The binder covers a surface made of two β-strands, a neighbouring helix and the surrounding loops on its target, a GNAT family acetyltransferase from Rhizobium. The target's strands offer backbone hydrogen bonds, while its helix presents a mix of hydrophobic and charged side chains. The 64-residue minibinder pairs a strand with each target strand and lays its second helix against the target helix. All structures and binding outcomes described here are computed predictions, not measurements.

Target sequence: MSFGYDIGPLRASQVDRAYAVMQAVMPGLAIERWRGAVGTIFERNRFTVATDRQGYVRGMLLARLCDHPFAGRLFDVPIFIVVSPLHEDGIARELFGLVKQRALDARCVYMRFWTLGTDDWDKIADEAFRDRWDHGLVYRL

Starting binder sequence: MRLNVNEEAVEEFEREGKVTPVRDEEGYVTAVVLDPDLSTDEAFDVTKRLAEGVKYNFAVIDLQ

Modelled complex:
């Protein structure tokens, strides 16, 4: 049970509210750039968001399946952000468990969370950077 | 390249056998591999500690 939160793909109506959460880790990201990056349903479906009863985005992750040249079948998680009330990490635990289960269901050998602080949105889409194997928290599955 | 990570947590969890850090020639951590025997809850707790106090794409932020 999601503790009064709705979990699903990023919806078009939520794009600007999700931007507020993105700014917590990428304060240099312009809203116009964000809107362009999630402008289609295909792009929005790559995100999973947790939404509270007031309509605020309180959790957001970007995850993708990769054929990684070194790691093989990799579930890559370049974005994982949760903003929650004090003493409540249930959203974060639920989203973490969800993404791990998705990686297992996709038969990934590894899952990777990016911990590299980056101001540069372009690195998330950069295949050469994605294909590096010297960054992040790595989970053997 | 150098990973942004809570290095005190890396050292603690390495001593406990929960993680294996990858280091470059200069001794800096470039990746952290979590032990596959950790439960999902343990892996989350370790992840949260490793990300504590650093600016990341991974963030759990308490509201005031």
């Amino acid at each position: 049970m999601s503790f009064g939160y709705d979990i699903g793909p990023l919806r078009a109506s939520q794009v600007d509210r999700a931007y507020a959460v993105m700014q917590a880790v990428m304060p240099g990201l312009a809203i116009e750039r964000w809107r362009g990056a999630v402008g289609t349903i295909f792009e929005r479906n790559r995100f999973t968001v947790a939404t509270d009863r007031q309509g605020y985005v309180r959790g957001m992750l970007l995850a993708r399946l990769c054929d990684h040249p070194f790691a093989g079948r990799l579930f890559d998680v370049p974005i994982f952000i949760v903003v929650s009330p004090l003493h409540e990490d249930g959203i974060a635990r639920e989203l973490f468990g969800l993404v791990k289960q998705r990686a297992l269901d996709a038969r990934c050998v590894y899952m990777r969370f990016w911990t590299l602080g980056t101001d540069d949105w372009d690195k998330i889409a950069d295949e050469a950077f994605r294909d590096r194997w010297d960054h992040g928290l790595v989970y053997r599955l | 390249m150098r990973l942004n990570v809570n290095e005190e947590a890396v050292e603690e969890f390495e001593r406990e056998g929960k993680v294996t850090p990858v280091r470059d020639e200069e001794g800096y951590v470039t990746a952290v591999v979590l032990d596959p025997d950790l439960s999902t809850d343990e892996a989350f707790d370790v992840t949260k500690r490793l990300a504590e106090g650093v600016k990341y794409n991974f963030a759990v932020i308490d509201l005031q």

Each variant is compared with the parent, meaning the best design so far. Replacements are always in the binder, and target residues are identified as such.

## Variant 1: A31->E

A31, on the binder's second strand, only grazes target D134, H135 and G136. Glutamate here is predicted to destabilize the complex. E31 makes slight contact with target Y110, and neighbouring binder V32 loses its backbone hydrogen bond to target G136, suggesting disturbed strand pairing in this parent.

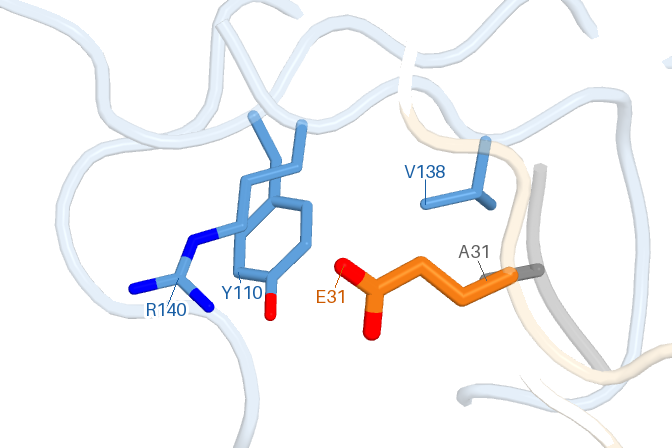
A31->E near target Y110, V138 and R140, with the old binder laid onto the new pose, the old side chain gray, the new one orange and target residues blue. These views use one predicted model apiece and draw its polar contacts as dashes; the text counts only contacts that most of the models share.

## Variant 2: D45->Y

D45, on the second helix, forms a salt bridge with target R93. The replacement is predicted to destabilize the complex, so aspartate stays. Tyrosine finds no steady partner, and the likely cost is a charge pair given up for nothing.

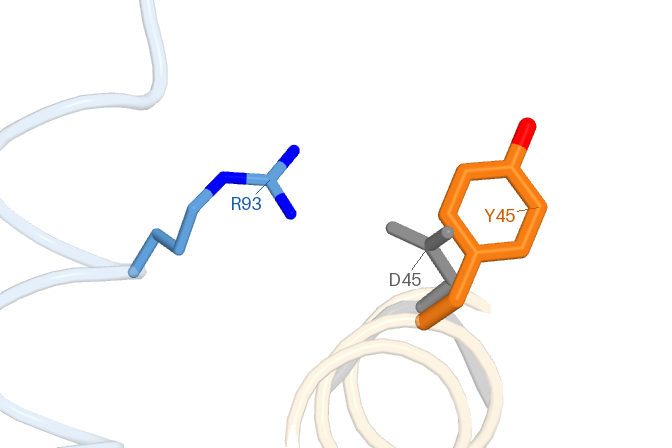
D45->Y beside target R93.

## Variant 3: F44->L

F44 extends from the same helix to lie against target D89, A92, R93 and F96. With leucine, the prediction is a destabilized complex. L44 retains target A92 and F96 but loses the others, so a smaller hydrophobic side chain seems to cover this patch less fully than the ring.

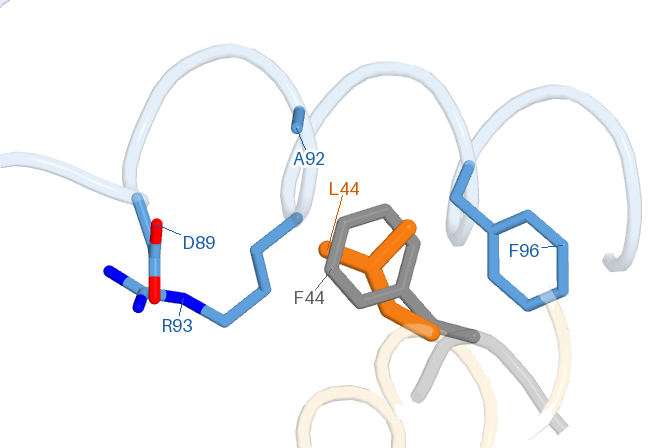
F44->L among target D89, A92, R93 and F96.

## Variant 4: N4->I/F44->L/I61->Q

Loop residue N4 brushes target T115, L116 and G117, and F44 rests on the target helix. I61, on the third strand, touches target V83 and makes backbone hydrogen bonds to target V82 and S84. Together these replacements are predicted to destabilize the complex greatly.

I4 only skims target T115, L44 lacks the contact with target D89, and Q61 keeps its backbone bonds but leaves target V83. Lost hydrophobic packing at 61 may add to the cost of leucine, though the effects are not separated.

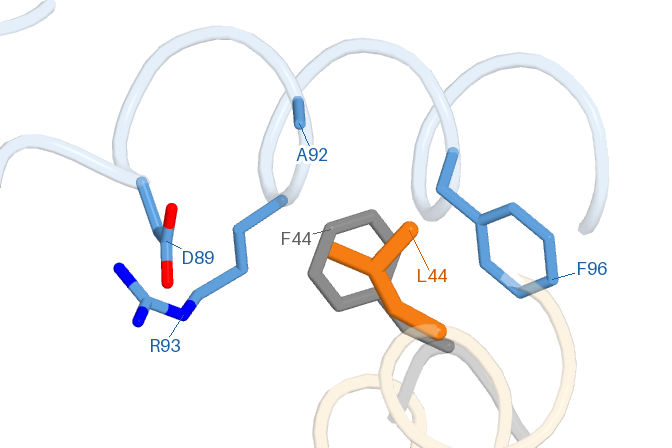
The F44->L replacement of this variant, with target D89, A92, R93 and F96.

## Variant 5: F44->I

Isoleucine replaces the ring that meets target D89, A92, R93 and F96. Severe destabilization is predicted, and the binder cannot be placed with confidence. There are no new contacts to interpret, but a β-branched side chain is less suited to a helix and may poorly imitate a flat ring.

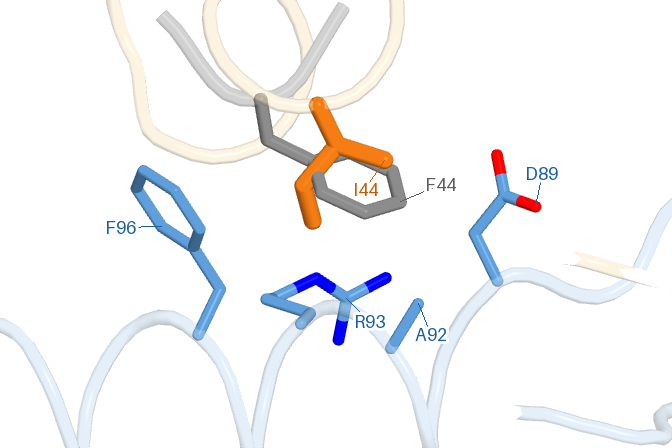
F44->I with target D89, A92, R93 and F96.

## Variant 6: N4->H

N4 lies at the fringe of the target loop containing T115, L116 and G117. Histidine leaves predicted stability about the same and is not kept. H4 gains a backbone hydrogen bond to target T115 and packs against target L116 and G117, a reminder that added contacts need not improve a design.

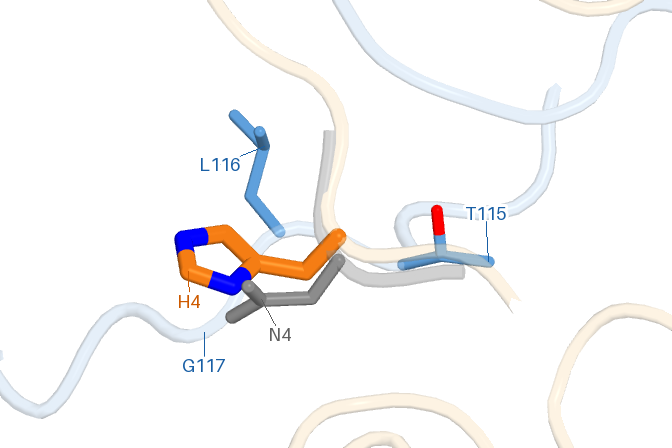
N4->H alongside target T115, L116 and G117.

## Variant 7: Y56->T

Y56, in the loop before the third strand, contacts target T115 and L116. Threonine is predicted to stabilize the complex, and this variant becomes the parent. T56 touches only target T115, but binder N57 now meets target W114 and binder T47 meets target F96. Removing a bulky ring may let the binder settle more closely.

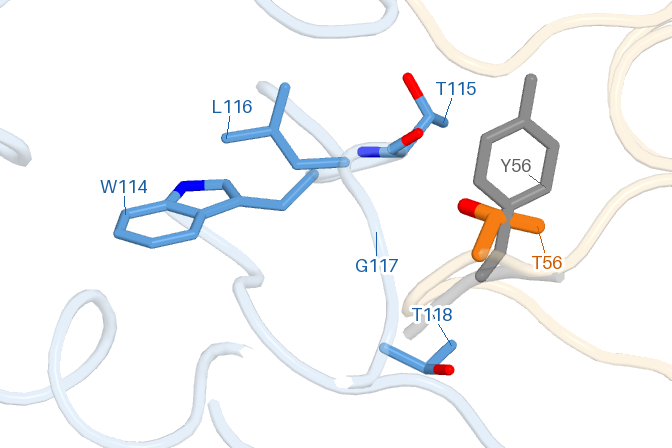
Y56->T beside the target loop from W114 to T118.

## Variant 8: Q64->L

Q64, the binder's last residue, rests against target H87. Predicted stability is essentially unchanged with leucine, so the parent stands. L64 merely grazes target L86, suggesting that this terminal side chain contributes little.

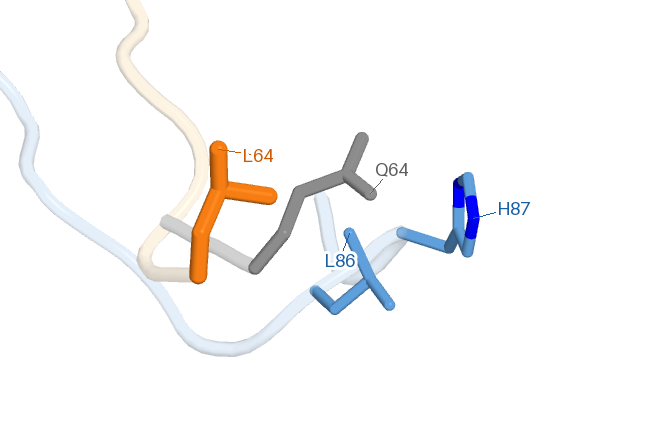
Q64->L near target L86 and H87.

## Variant 9: T30->G

In this parent, T30 on the second strand has only glancing contact with target D134, H135 and G136. Glycine is predicted neither to stabilize nor to destabilize the complex appreciably, and is not adopted. The same light contacts persist, so the threonine side chain probably does little here.

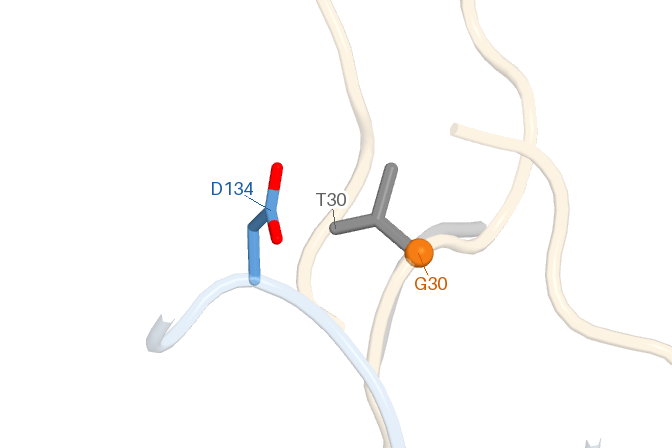
T30->G next to target D134.

## Variant 10: A43->W

A43, on the second helix, touches target F96 and Y139. The model predicts that tryptophan stabilizes the complex, and W43 joins T56 in the parent. It keeps alanine's partners and also reaches target K100, M111 and L141. The broad indole ring probably fills a largely hydrophobic space between the target's helix and strand that a methyl group leaves open.

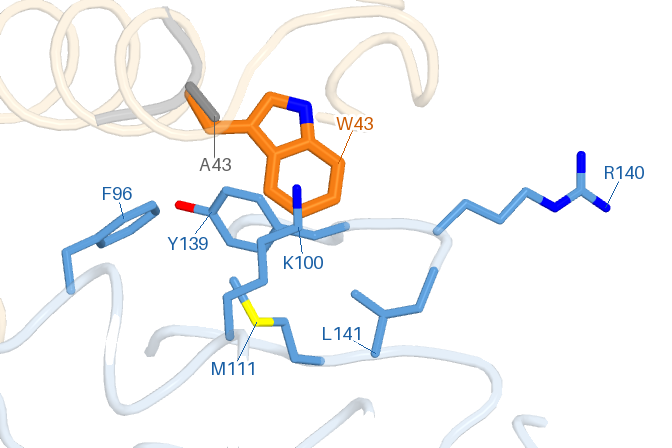
A43->W among target F96, K100, M111, Y139 and L141.

## Variant 11: V33->H

V33, on the second strand, scarcely reaches target V138. Histidine has little effect on predicted stability, and the parent is retained. H33 packs against target V138, and binder T30 gains a hydrogen bond to the backbone of target D134, but these gains appear too small to matter alone.

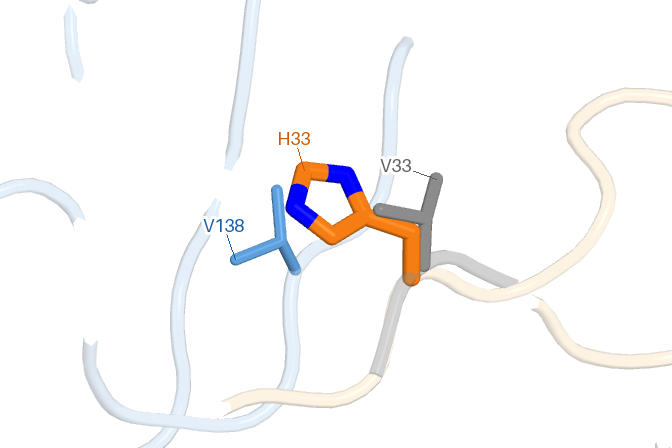
V33->H beside target V138.

## Variant 12: L34->I

L34 pairs its backbone with target V138 and leans on target Y139. The complex is predicted to be about as stable with isoleucine, so the parent stays. I34 makes the same contacts, as is reasonable for a similarly sized hydrophobic residue that suits a strand.

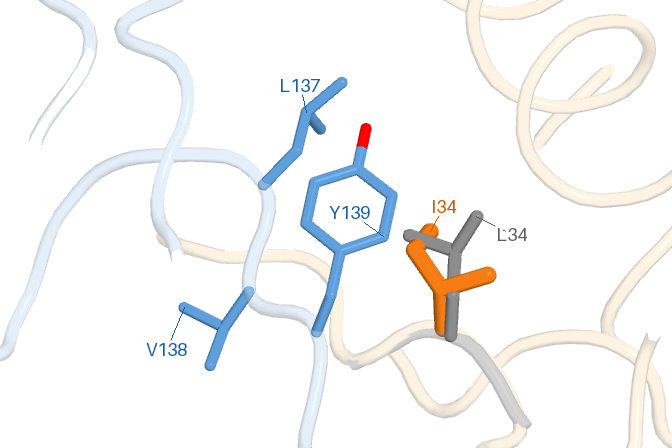
L34->I with target L137, V138 and Y139.

## Variant 13: F44->R

F44 now sits against target A92, R93 and F96. Arginine is predicted to destabilize the complex strongly. R44 still touches target R93 and F96 but brings its positive charge close to that of R93, while binder W43 loses target K100 and L141. Repulsion plausibly unsettles the neighbouring packing.

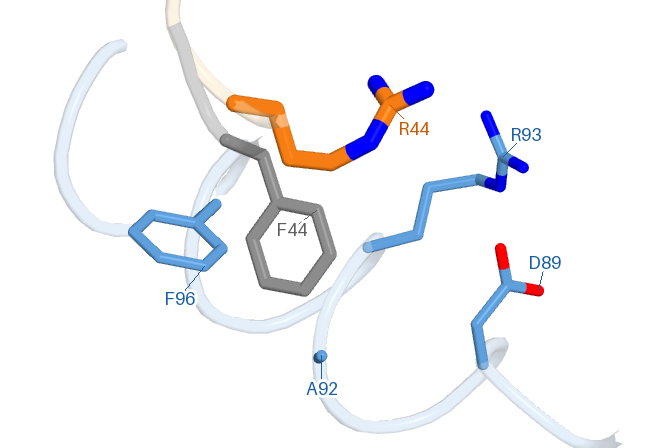
F44->R facing target D89, A92, R93 and F96.

## Variant 14: A31->E/V33->H/L34->I

Along the second strand, A31 contacts target H135, V33 brushes target V138, and L34 bonds to that residue's backbone while touching target Y139. The combination is predicted to stabilize the complex, and all three replacements pass into the parent.

E31 meets target D134 and H135, H33 packs against target V138, and I34 adds target L137. Binder T30 gains a backbone bond to target G136, and binder M1 reaches target K123. Singly, H33 and I34 are neutral and E31 is unfavorable in the starting design. The benefit may therefore come from the strand adjusting as a whole, and no one replacement can take the credit.

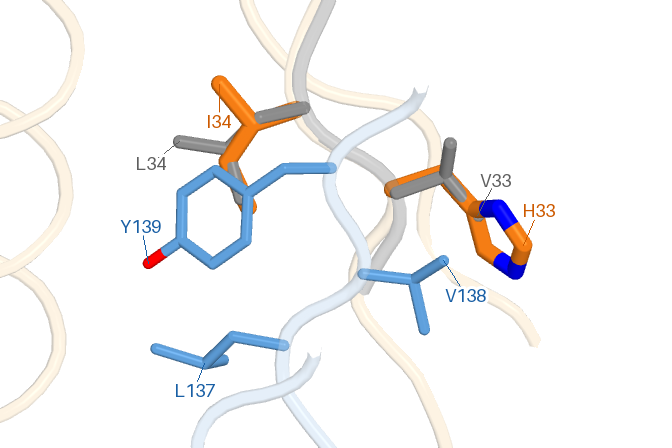
L34->I and V33->H along target L137, V138 and Y139.

## Variant 15: I34->M/F44->S/A59->T

I34 packs against target L137 and Y139, F44 covers target A92, R93 and F96, and A59 on the third strand pairs with the backbone of target F80 and V82. A large destabilization of the complex is predicted. M34 loses target L137, S44 retains only target R93, and T59 preserves the backbone bonds. Losing the ring at 44 is a likely contributor, although this variant does not isolate it.

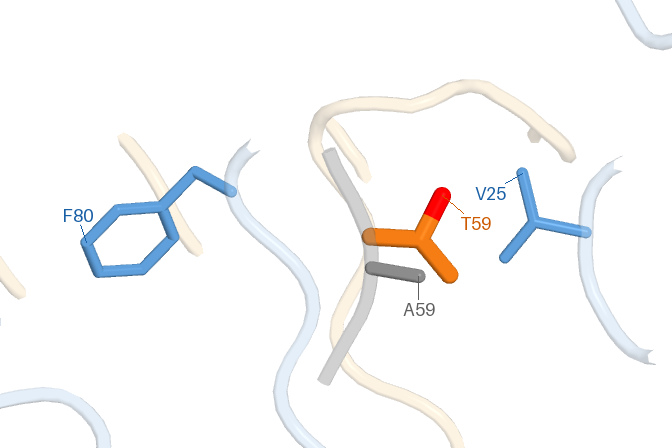
A59->T near target V25 and F80.

## Variant 16: V32->I/W43->L/D62->P

V32 makes backbone bonds to target G136 and V138 and touches target L137. W43 spans target F96, K100, M111, Y139 and L141, while D62 on the third strand lies against the like-charged target E88. This set is predicted to destabilize the complex.

I32 loses its backbone bonds, and L43 falls short of target M111 and L141. P62 still touches target E88 without the charge conflict, but any relief seems outweighed by poorer pairing and packing.

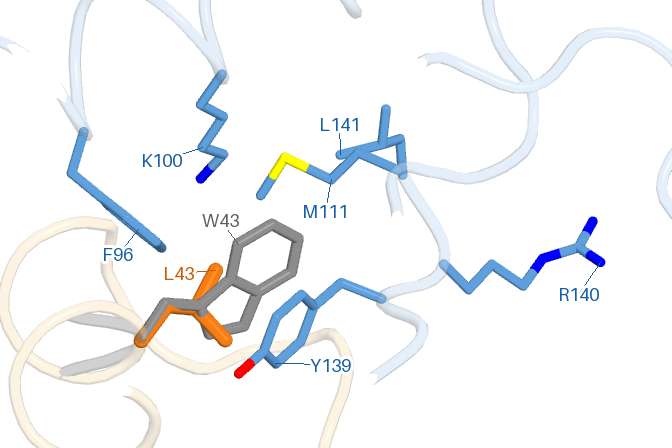
W43->L among target F96, K100, M111, Y139 and L141.

## Variant 17: F44->M/D45->N/N57->S

F44 rests on target A92, R93 and F96, and D45 pairs with the charge of target R93. Loop residue N57 hydrogen-bonds to the backbone of target P78, F80 and L116 and touches target W114. The prediction is that these replacements destabilize the complex.

M44 keeps the ring's partners and S57 remains well hydrogen-bonded, but N45 has no lasting contact. The missing salt bridge is a plausible cause, as with D45->Y, though the other changes may share the blame.

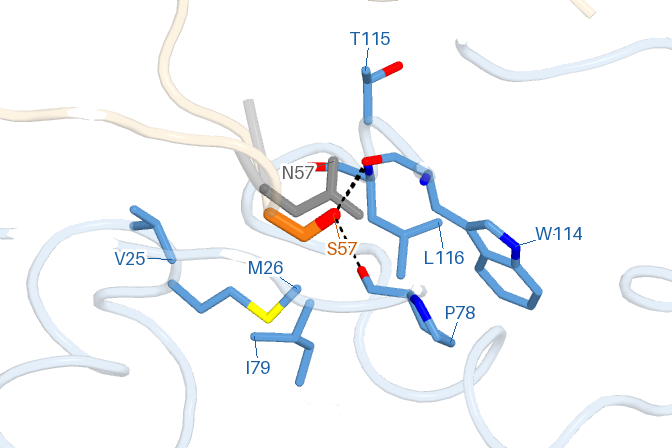
N57->S with target P78, I79, W114 and L116.

## Variant 18: V32->M/H33->D/F44->D

V32 pairs with target G136 and V138, H33 lies on target V138, and F44 meets target A92, R93 and F96. The complex is predicted to be greatly destabilized, and no reliable binding arrangement emerges. Contacts therefore cannot explain the result, though a short, charged aspartate seems a poor substitute for the ring at 44.

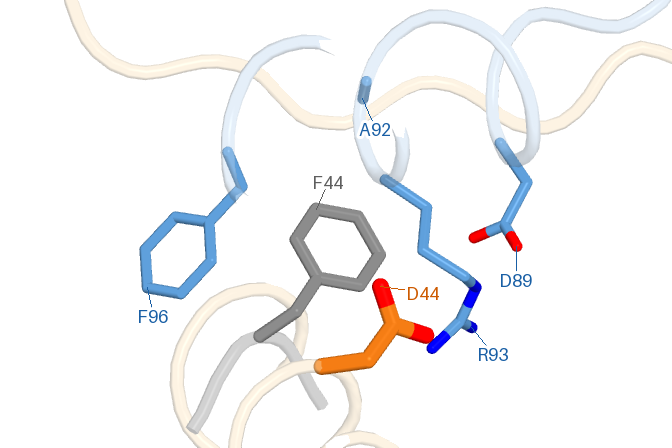
F44->D with target D89, A92, R93 and F96, the variant laid onto the parent's pose.

## Variant 19: E31->D/F44->R/N57->G

E31 touches target D134 and H135, F44 sits on the target helix, and N57 bonds to the backbone of target P78, F80 and L116. These replacements are predicted to destabilize the complex severely, leaving the binder's position uncertain. Arginine at 44 is already strongly unfavorable alone, and glycine may loosen the loop, but there are no dependable contacts to confirm either explanation.

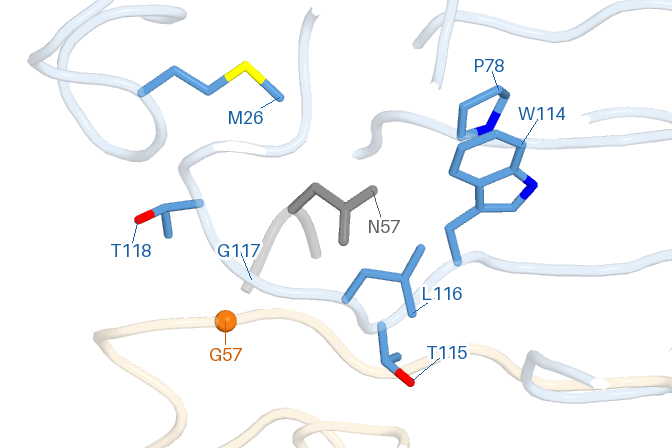
N57->G near target P78, W114, T115 and L116, the variant laid onto the parent's pose.

## The resulting design and what the target wants

The best design is variant 14, which carries A31->E/V33->H/L34->I/A43->W/Y56->T and is predicted to form a far more stable complex than the starting binder.

Final binder sequence: MRLNVNEEAVEEFEREGKVTPVRDEEGYVTEVHIDPDLSTDEWFDVTKRLAEGVKTNFAVIDLQ

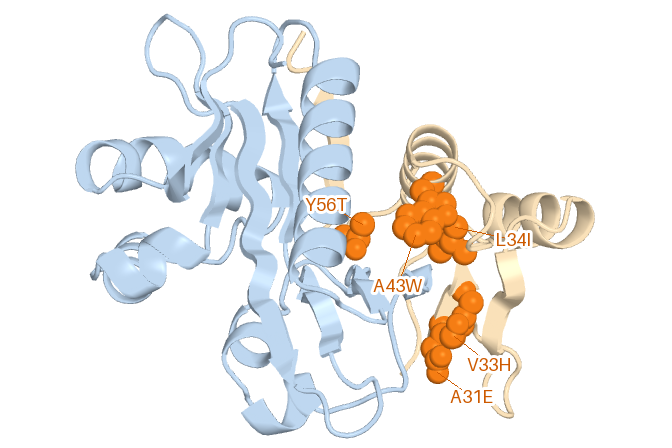
The whole final complex, with the target pale blue, the binder pale orange and side chains that differ from the start as orange spheres.

The predictions favor adjacent aromatic residues on the binder's second helix. Tryptophan at 43 reaches across target F96, K100, M111, Y139 and L141, and phenylalanine at 44 covers target A92, R93 and F96. Every variant lacking F44 fares worse, even with another hydrophobic residue there. Complementary charges border this patch: binder D41 and D45 pair with target R93, and binder K48 with target D89. Of these, only position 45 is varied, and aspartate is preferred.

On either side, the favored design keeps its backbone pairing, through binder 30, 32 and 34 with target G136 and V138, and through binder 57, 59, 61 and 63 with target F80, V82 and S84. Hydrophobic side chains at 32, 34 and 61 add packing. E31, H33 and I34 are favored as a group, and threonine is preferred to tyrosine at 56, while the single replacements at 4, 30 and 64 make little difference.

The predictions argue against smaller, β-branched or charged residues at 44, against giving up the salt bridge at 45, and against changes that loosen the strand pairing.